Side-chain swaps in a minibinder against a Lawsonia intracellularis protein

The target is a protein, or possibly one domain of a protein, from the bacterium Lawsonia intracellularis. Its site is a mostly helical surface, where small glycine and alanine residues lie among larger hydrophobic side chains and a few polar and charged ones.

Target sequence: MSMAIKIIEHSPFCIVKIIDSLSIENAIAIQQELENIFVTSVTLGELVLDLSNVQNVDFSGIGGVIAALFFARAKGITVILYRPTKHIQEIMWKMQTNNLFPLILSEEELIIHALNS

Starting binder, 67 residues: DEEEIRELRRSLRGLRRFIRYLRRRAERYRGSPLAELYEVAIEIVERAARLVEAFLREALREARRRR

Here is the predicted structure of the unmutated complex.
């Protein structure tokens, strides 16, 4: 079975890495994990979506993941996009979703962000 | 072109499937605060689907013009 996502839990972050493609299945997996956190009453402060290895993306994948990320925001979770490719950014622009979440574009920026949290 | 139309149709089917999933989750949690979160997600995905529908209509219009 291909690993579509990896969930890496780090204090203060939860990092979700998309391995190959941005798909509806990734969005469902993210939603299910967020629901589990809510049901268990574990407080997650921050979700980082790692997009650095995404090679395939389409409108359905972007739309579904954006909805899952808004679900997280509505629960009080801070959401950050990490290293989206130019292609991902272009699709987000077409969907008018490009400014919804802050971007971190390098590992150095992520480390600085973590130290200032 | 033909590939763009296929991709848009596939994307639209995916978004509609996700809406059905979200609606089942909202119903499962009816009466709890979690249901409201699923309703917000549904509105977002429905907006995405409407944008893809618009792109598909334009692509089909362009294909007819070239024939």
């Amino acid at each position: 079975m291909s690993m579509a996502i990896k969930i890496i839990e780090h204090s203060p972050f939860c990092i979700v890495k998309i391995i190959d493609s941005l798909s509806i299945e990734n969005a469902i997996a993210i939603q299910q994990e967020l629901e589990n956190i809510f049901v268990t009453s574990v407080t997650l402060g921050e979700l980082v979506l790692d997009l650095s290895n995404v090679q395939n993306v389409d409108f359905s994948g972007i739309g579904g993941v954006i909805a899952a990320l808004f679900f997280a925001r509505a629960k009080g979770i801070t959401v950050i996009l990490y290293r989206p490719t130019k292609h991902i950014q272009e699709i987000m622009w077409k969907m008018q979703t490009n400014n919804l979440f802050p971007l971190i574009l390098s590992e150095e920026e992520l480390i600085i962000h973590a130290l200032n949290s | 072109d033909e590939e763009e139309i296929r991709e848009l149709r596939r994307s639209l089917r995916g978004l509609r499937r996700f809406i059905r999933y979200l609606r089942r989750r909202a119903e499962r949690y009816r009466g709890s605060p979690l249901a409201e979160l699923y309703e917000v997600a549904i509105e977002i995905v429905e907006r995405a689907a409407r944008l893809v529908e618009a792109f598909l209509r334009e692509a089909l219009r362009e294909a007819r013009r070239r024939r």

The binder meets this site with two helices. In the first, L15 and F18 cover the target's G63 and G64, while R25 and Y29 reach the target's E35. The second lies along the target's F71, F70, M95 and F59. All structures and changes in binding described here come from computation, and none is measured. Each variant makes swaps in the binder and is compared with the reference, the best design so far.

S11F+L34Y+V52M is predicted to bind much more weakly than the starting design. Binder S11 and V52 originally share the target's F59, while binder L34 rests on target F38 and F71. All three replacements are larger, so crowding is plausible, but the variant cannot be placed reliably enough to tell.

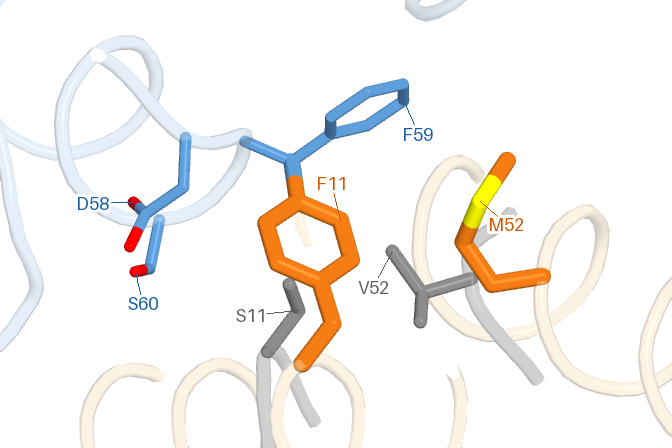
S11F and V52M near target D58, F59 and S60, with old side chains gray, new ones orange and target residues blue. Here and below, any dashes link polar atoms that lie close in one sampled model; the text follows the consensus of the predictions, so the two can differ.

L8W+Y29R+L34P is expected to hurt greatly, and its binding geometry is uncertain. It enlarges the leucine on target F59, removes a tyrosine that hydrogen-bonds to target E35, and puts proline in the second helix. Any of these could be responsible.

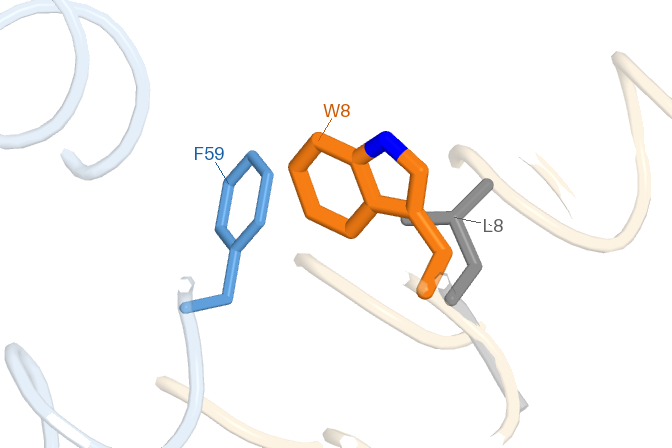
L8W beside target F59, with the variant superimposed on the reference.

R17K+R25Q+A41F is predicted to destabilize the complex severely, leaving no dependable pose. The two arginines form salt bridges with target E25 and E35 in the reference, and glutamine cannot supply that charge. Phenylalanine may also lack room where binder A41 grazes target Q31 and A67.

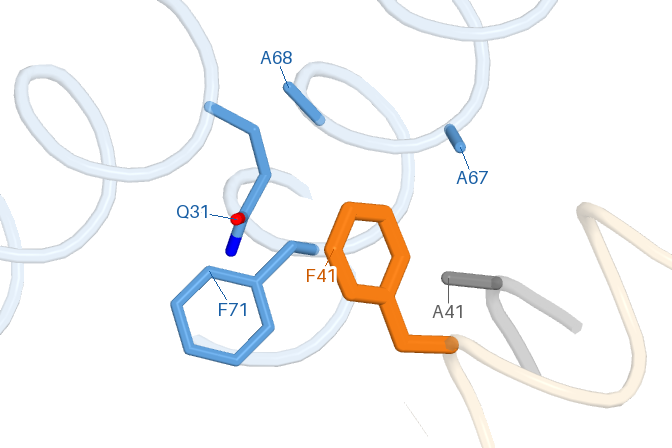
A41F with target Q31, A67, A68 and F71.

Y21W+L37P is predicted to bind more tightly. Binder Y21 lies on target I28, and the broader tryptophan ring extends that contact to Q31 and Q32. Proline, early in the second helix, keeps the leucine's contacts with target F71, A74 and K75. Binder Y38, V40 and A41 also settle against target Q31, F70 and A67, respectively. The fit appears closer, though neither swap can be credited alone. Both carry forward into the new reference.

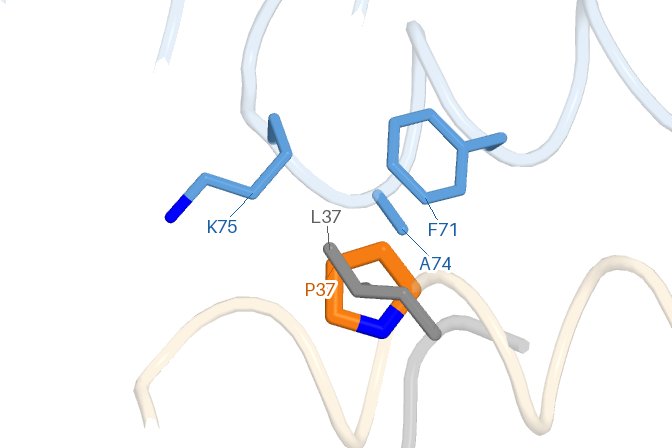
L37P against target F71, A74 and K75.

With S11M+Y38N, the modelled interface deteriorates sharply and its arrangement becomes doubtful. Binder Y38 normally does two jobs, laying its ring against target Q31 and F71 and hydrogen-bonding to E35. Asparagine is probably too short to do both, and methionine adds bulk beside target S60.

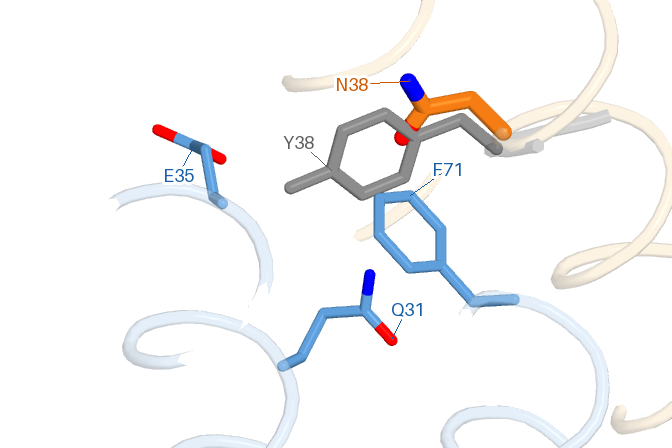
Y38N with target Q31, E35 and F71, overlaid on the reference pose.

L8E+L15E is predicted to bind far more weakly. The leucines cover target F59, S60 and G63. The new contacts cannot be trusted, but burying carboxylates without a positive partner is generally costly, which may explain the loss.

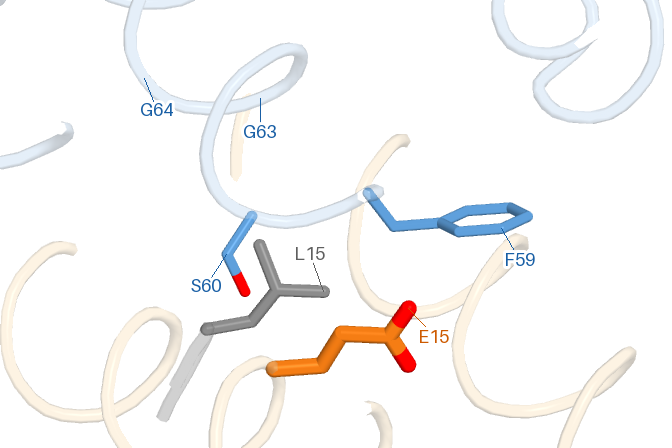
L15E near target F59, S60, G63 and G64.

R25N+P37L+A48S is expected to hurt badly and yields no reliable placement. It removes the arginine paired with target E35, restores leucine beside target F71, and adds a hydroxyl near target G63 and M95. With three changes together, it does not measure the proline's worth.

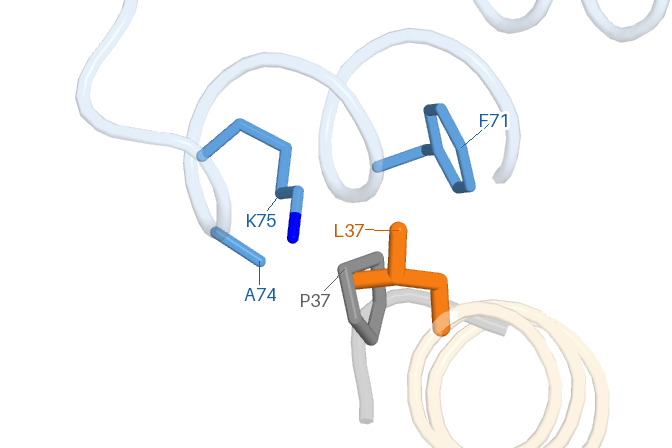
P37L beside target F71, A74 and K75.

F18L+Y38R+L51I is predicted to destabilize the complex greatly. Binder F18 spans target I24, A27, I28 and G64, whereas leucine reaches only G63 and G64. Binder R38 forms a salt bridge with target E35, but binder Y29 loses its hold on that glutamate. Binder I51 keeps target M95 and adds Q96. Attractive new contacts can thus accompany a poorer overall prediction.

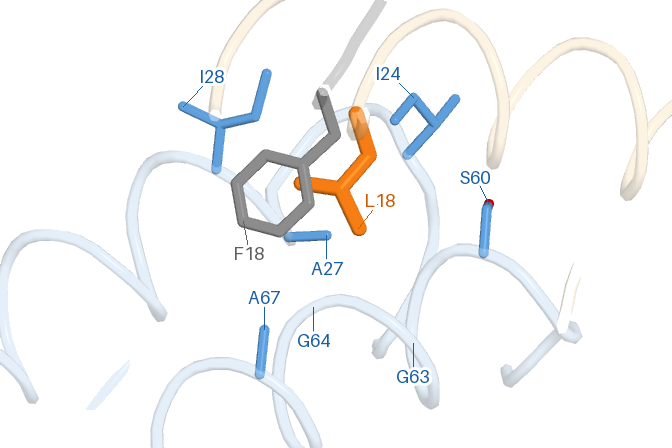
F18L among target I24, A27, I28, G63 and G64.

For S11F+L34Y+V40L, predicted binding is much weaker and the pose unresolved. The swaps enlarge side chains that already touch the target, at S60, at F38 and F71, and at F70, respectively. Overfilling is again a reasonable guess.

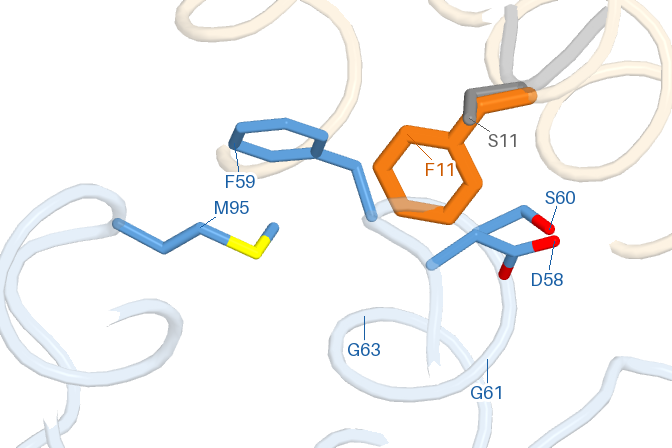
S11F near target D58, F59 and S60, with the variant placed in the reference pose.

F18L alone is predicted to bind more weakly. Leucine retains target I24 and G64 but gives up A27 and I28, and binder Y29 again lets go of target E35. This single swap suggests that the broad aromatic ring covers the patch better than a smaller, branched side chain.

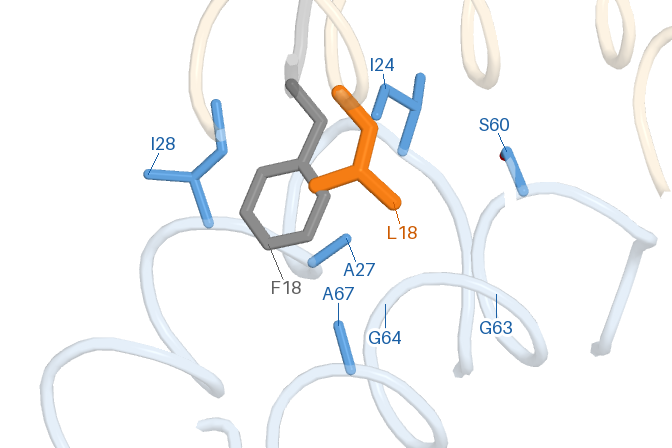
F18L facing target I24, A27, I28 and G64.

V45A is predicted to bind much more tightly. Binder V45, in the second helix, only brushes target G63 and A67, and alanine keeps a light touch on A67. The contacts do not explain so large a gain, although a smaller side chain might relieve crowding. This variant becomes the reference.

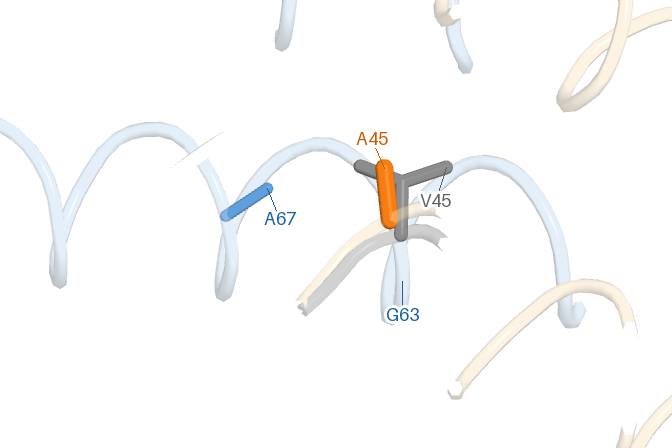
V45A opposite target G63 and A67.

With S11Y+A48N, the modelled interface deteriorates severely, and no trustworthy structure emerges. Binder S11 sits against target S60, and binder A48 just reaches target G63 and M95. Either spot may be too tight for its replacement.

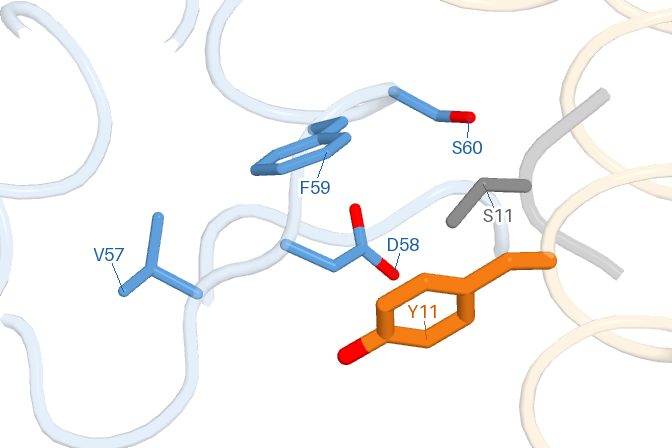
S11Y beside target V57, D58, F59 and S60.

S11A+L34Y+I44V is expected to hurt greatly. Binder A11 touches target F59 as well as S60, and binder V44 keeps the isoleucine's partners, target I66, A67 and F70. Binder Y34, however, loses target F71, and binder Y38 loses target Q31. Every variant containing L34Y fares poorly in the predictions, but always in company with other swaps.

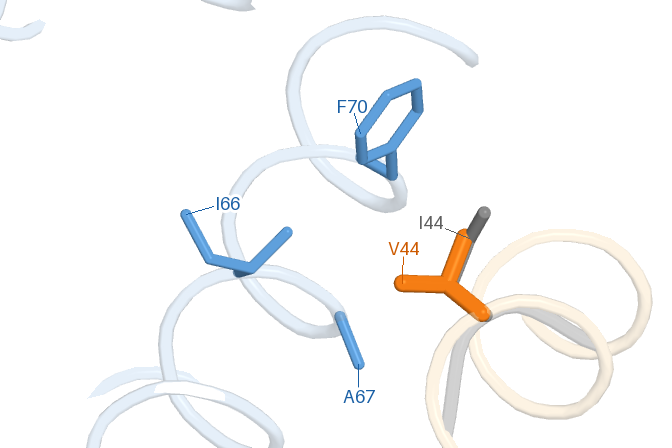
I44V against target I66, A67 and F70.

L15I+L22Y+A48S is predicted to bind more weakly. Binder Y22 adds a hydrogen bond to the leucine's contact with target Q31, and binder Y38 gains one there too. Meanwhile binder I15 loses target G63, binder Y29 loses its hydrogen bond to target E35, and binder S48 stays in marginal contact. The new polar bonds apparently do not repay the losses.

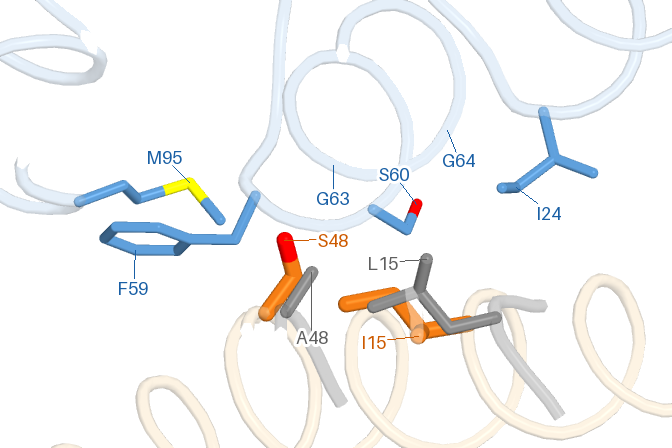
L15I and A48S near target S60, G63 and M95.

G14Y+F18Y is predicted to destabilize the complex substantially, with an uncertain binding mode. A large ring replaces a glycine that skims target I24, and a hydroxyl is added to the ring covering target A27 and I28. Crowding or burial of a polar group could be the cause.

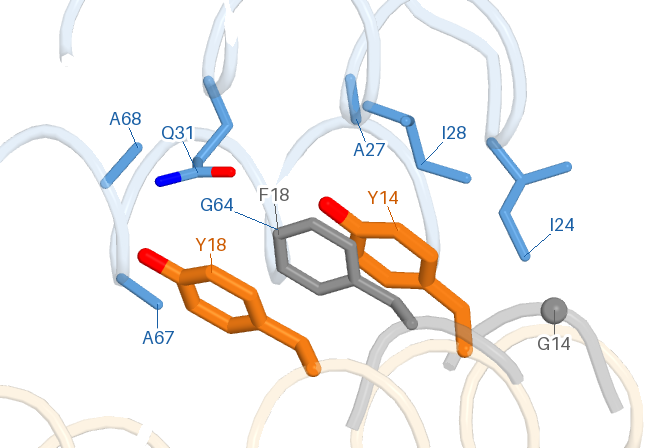
F18Y and G14Y with target I24, A27, I28 and G64.

With P33E+L51I+F55L, the modelled interface improves. In the binder's loop, a proline that hardly meets target K75 becomes a glutamate that forms a salt bridge with it. Binder I51 reaches target Q96 as well as M95, binder L55 keeps target F59, and binder S11 regains contact with that ring. The charge pair is an appealing explanation, but it is not tested alone. All three swaps join the reference.

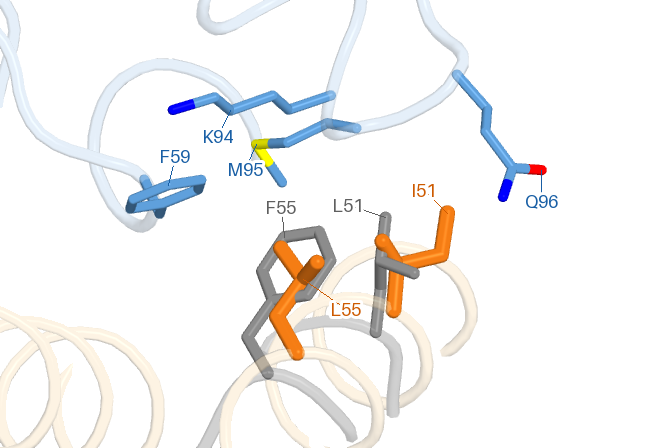
L51I and F55L with target F59, K94, M95 and Q96.

F18N+R25L+E33M is predicted to bind far more weakly and cannot be positioned with confidence. It removes the ring over target I24 and I28, along with the charges paired with target E35 and K75, so several losses probably combine.

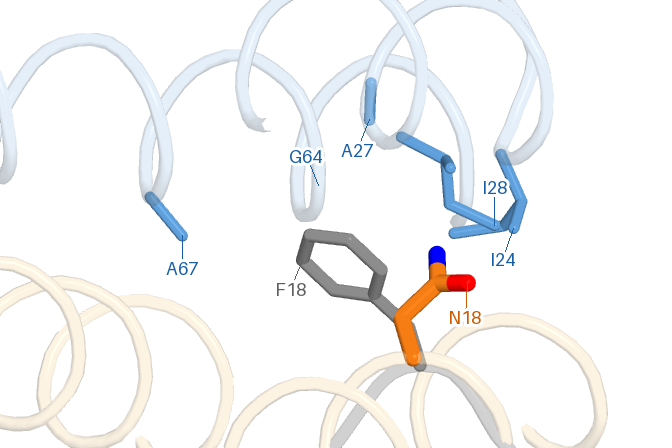
F18N near target I24, A27, I28 and G64, superimposed on the reference pose.

L15H is expected to hurt severely. Histidine touches target S60 and G63 just as leucine does. Elsewhere, binder S11 gains a hydrogen bond to the backbone of target S60, and binder Y29 loses target V39. These shifts hardly account for the outcome, and the cost may lie in burying a polar ring.

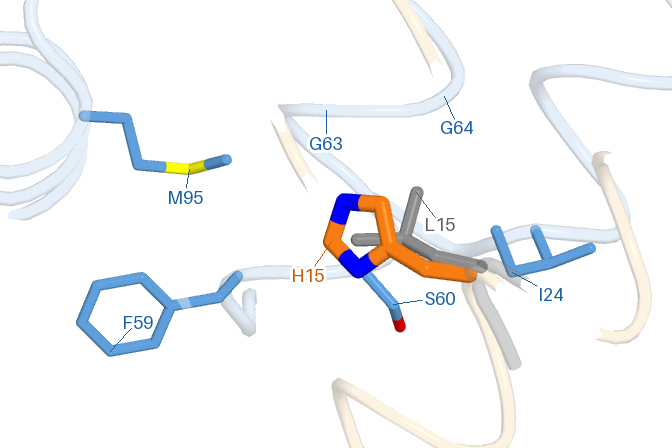
L15H with target F59, S60, G63 and G64.

G14W+F18R is predicted to destabilize the complex greatly, and its contacts remain unclear. Tryptophan adds bulk near target I24, while arginine brings a charge to the nonpolar patch around target A27 and I28. Both seem ill suited to this surface.

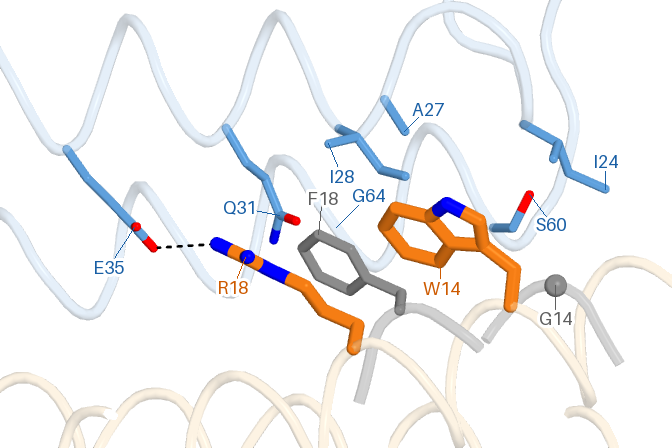
F18R and G14W near target I24, A27, I28 and G64.

The best design overall carries Y21W+P33E+L37P+V45A+L51I+F55L. It is predicted to bind much more tightly than the start, and its interface is modelled with confidence.

Final sequence: DEEEIRELRRSLRGLRRFIRWLRRRAERYRGSELAEPYEVAIEIAERAARIVEALLREALREARRRR

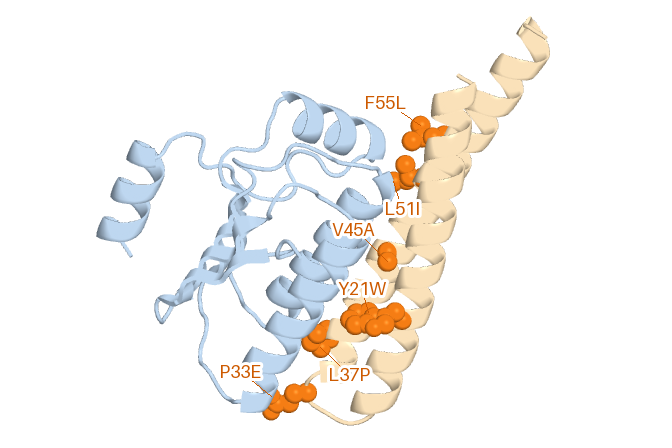
The whole final complex, with the target pale blue, the binder pale orange and side chains that differ from the start as orange spheres.

For this target, the predictions favor close, nonpolar cover over G63, G64 and the neighboring I24 and I28, supplied by leucine at binder position 15 and phenylalanine at 18. They also favor alanine over valine at binder position 45, opposite target A67. Single swaps support these three preferences. With less direct support, they favor a broad ring at binder position 21, and nonpolar residues at 34, 37, 44, 51 and 55 along the target's phenylalanines and M95.

Around this core, the favored design matches target E35 with binder R25, Y29 and Y38, and target K75 with an acidic residue at binder position 33. The predictions discourage polar or charged side chains at binder positions 15 and 18, and a smaller one at 18. On the evidence of combined swaps only, they also discourage removing the partners of target E35 and adding bulk at binder positions 11, 14, 34, 41 and 48.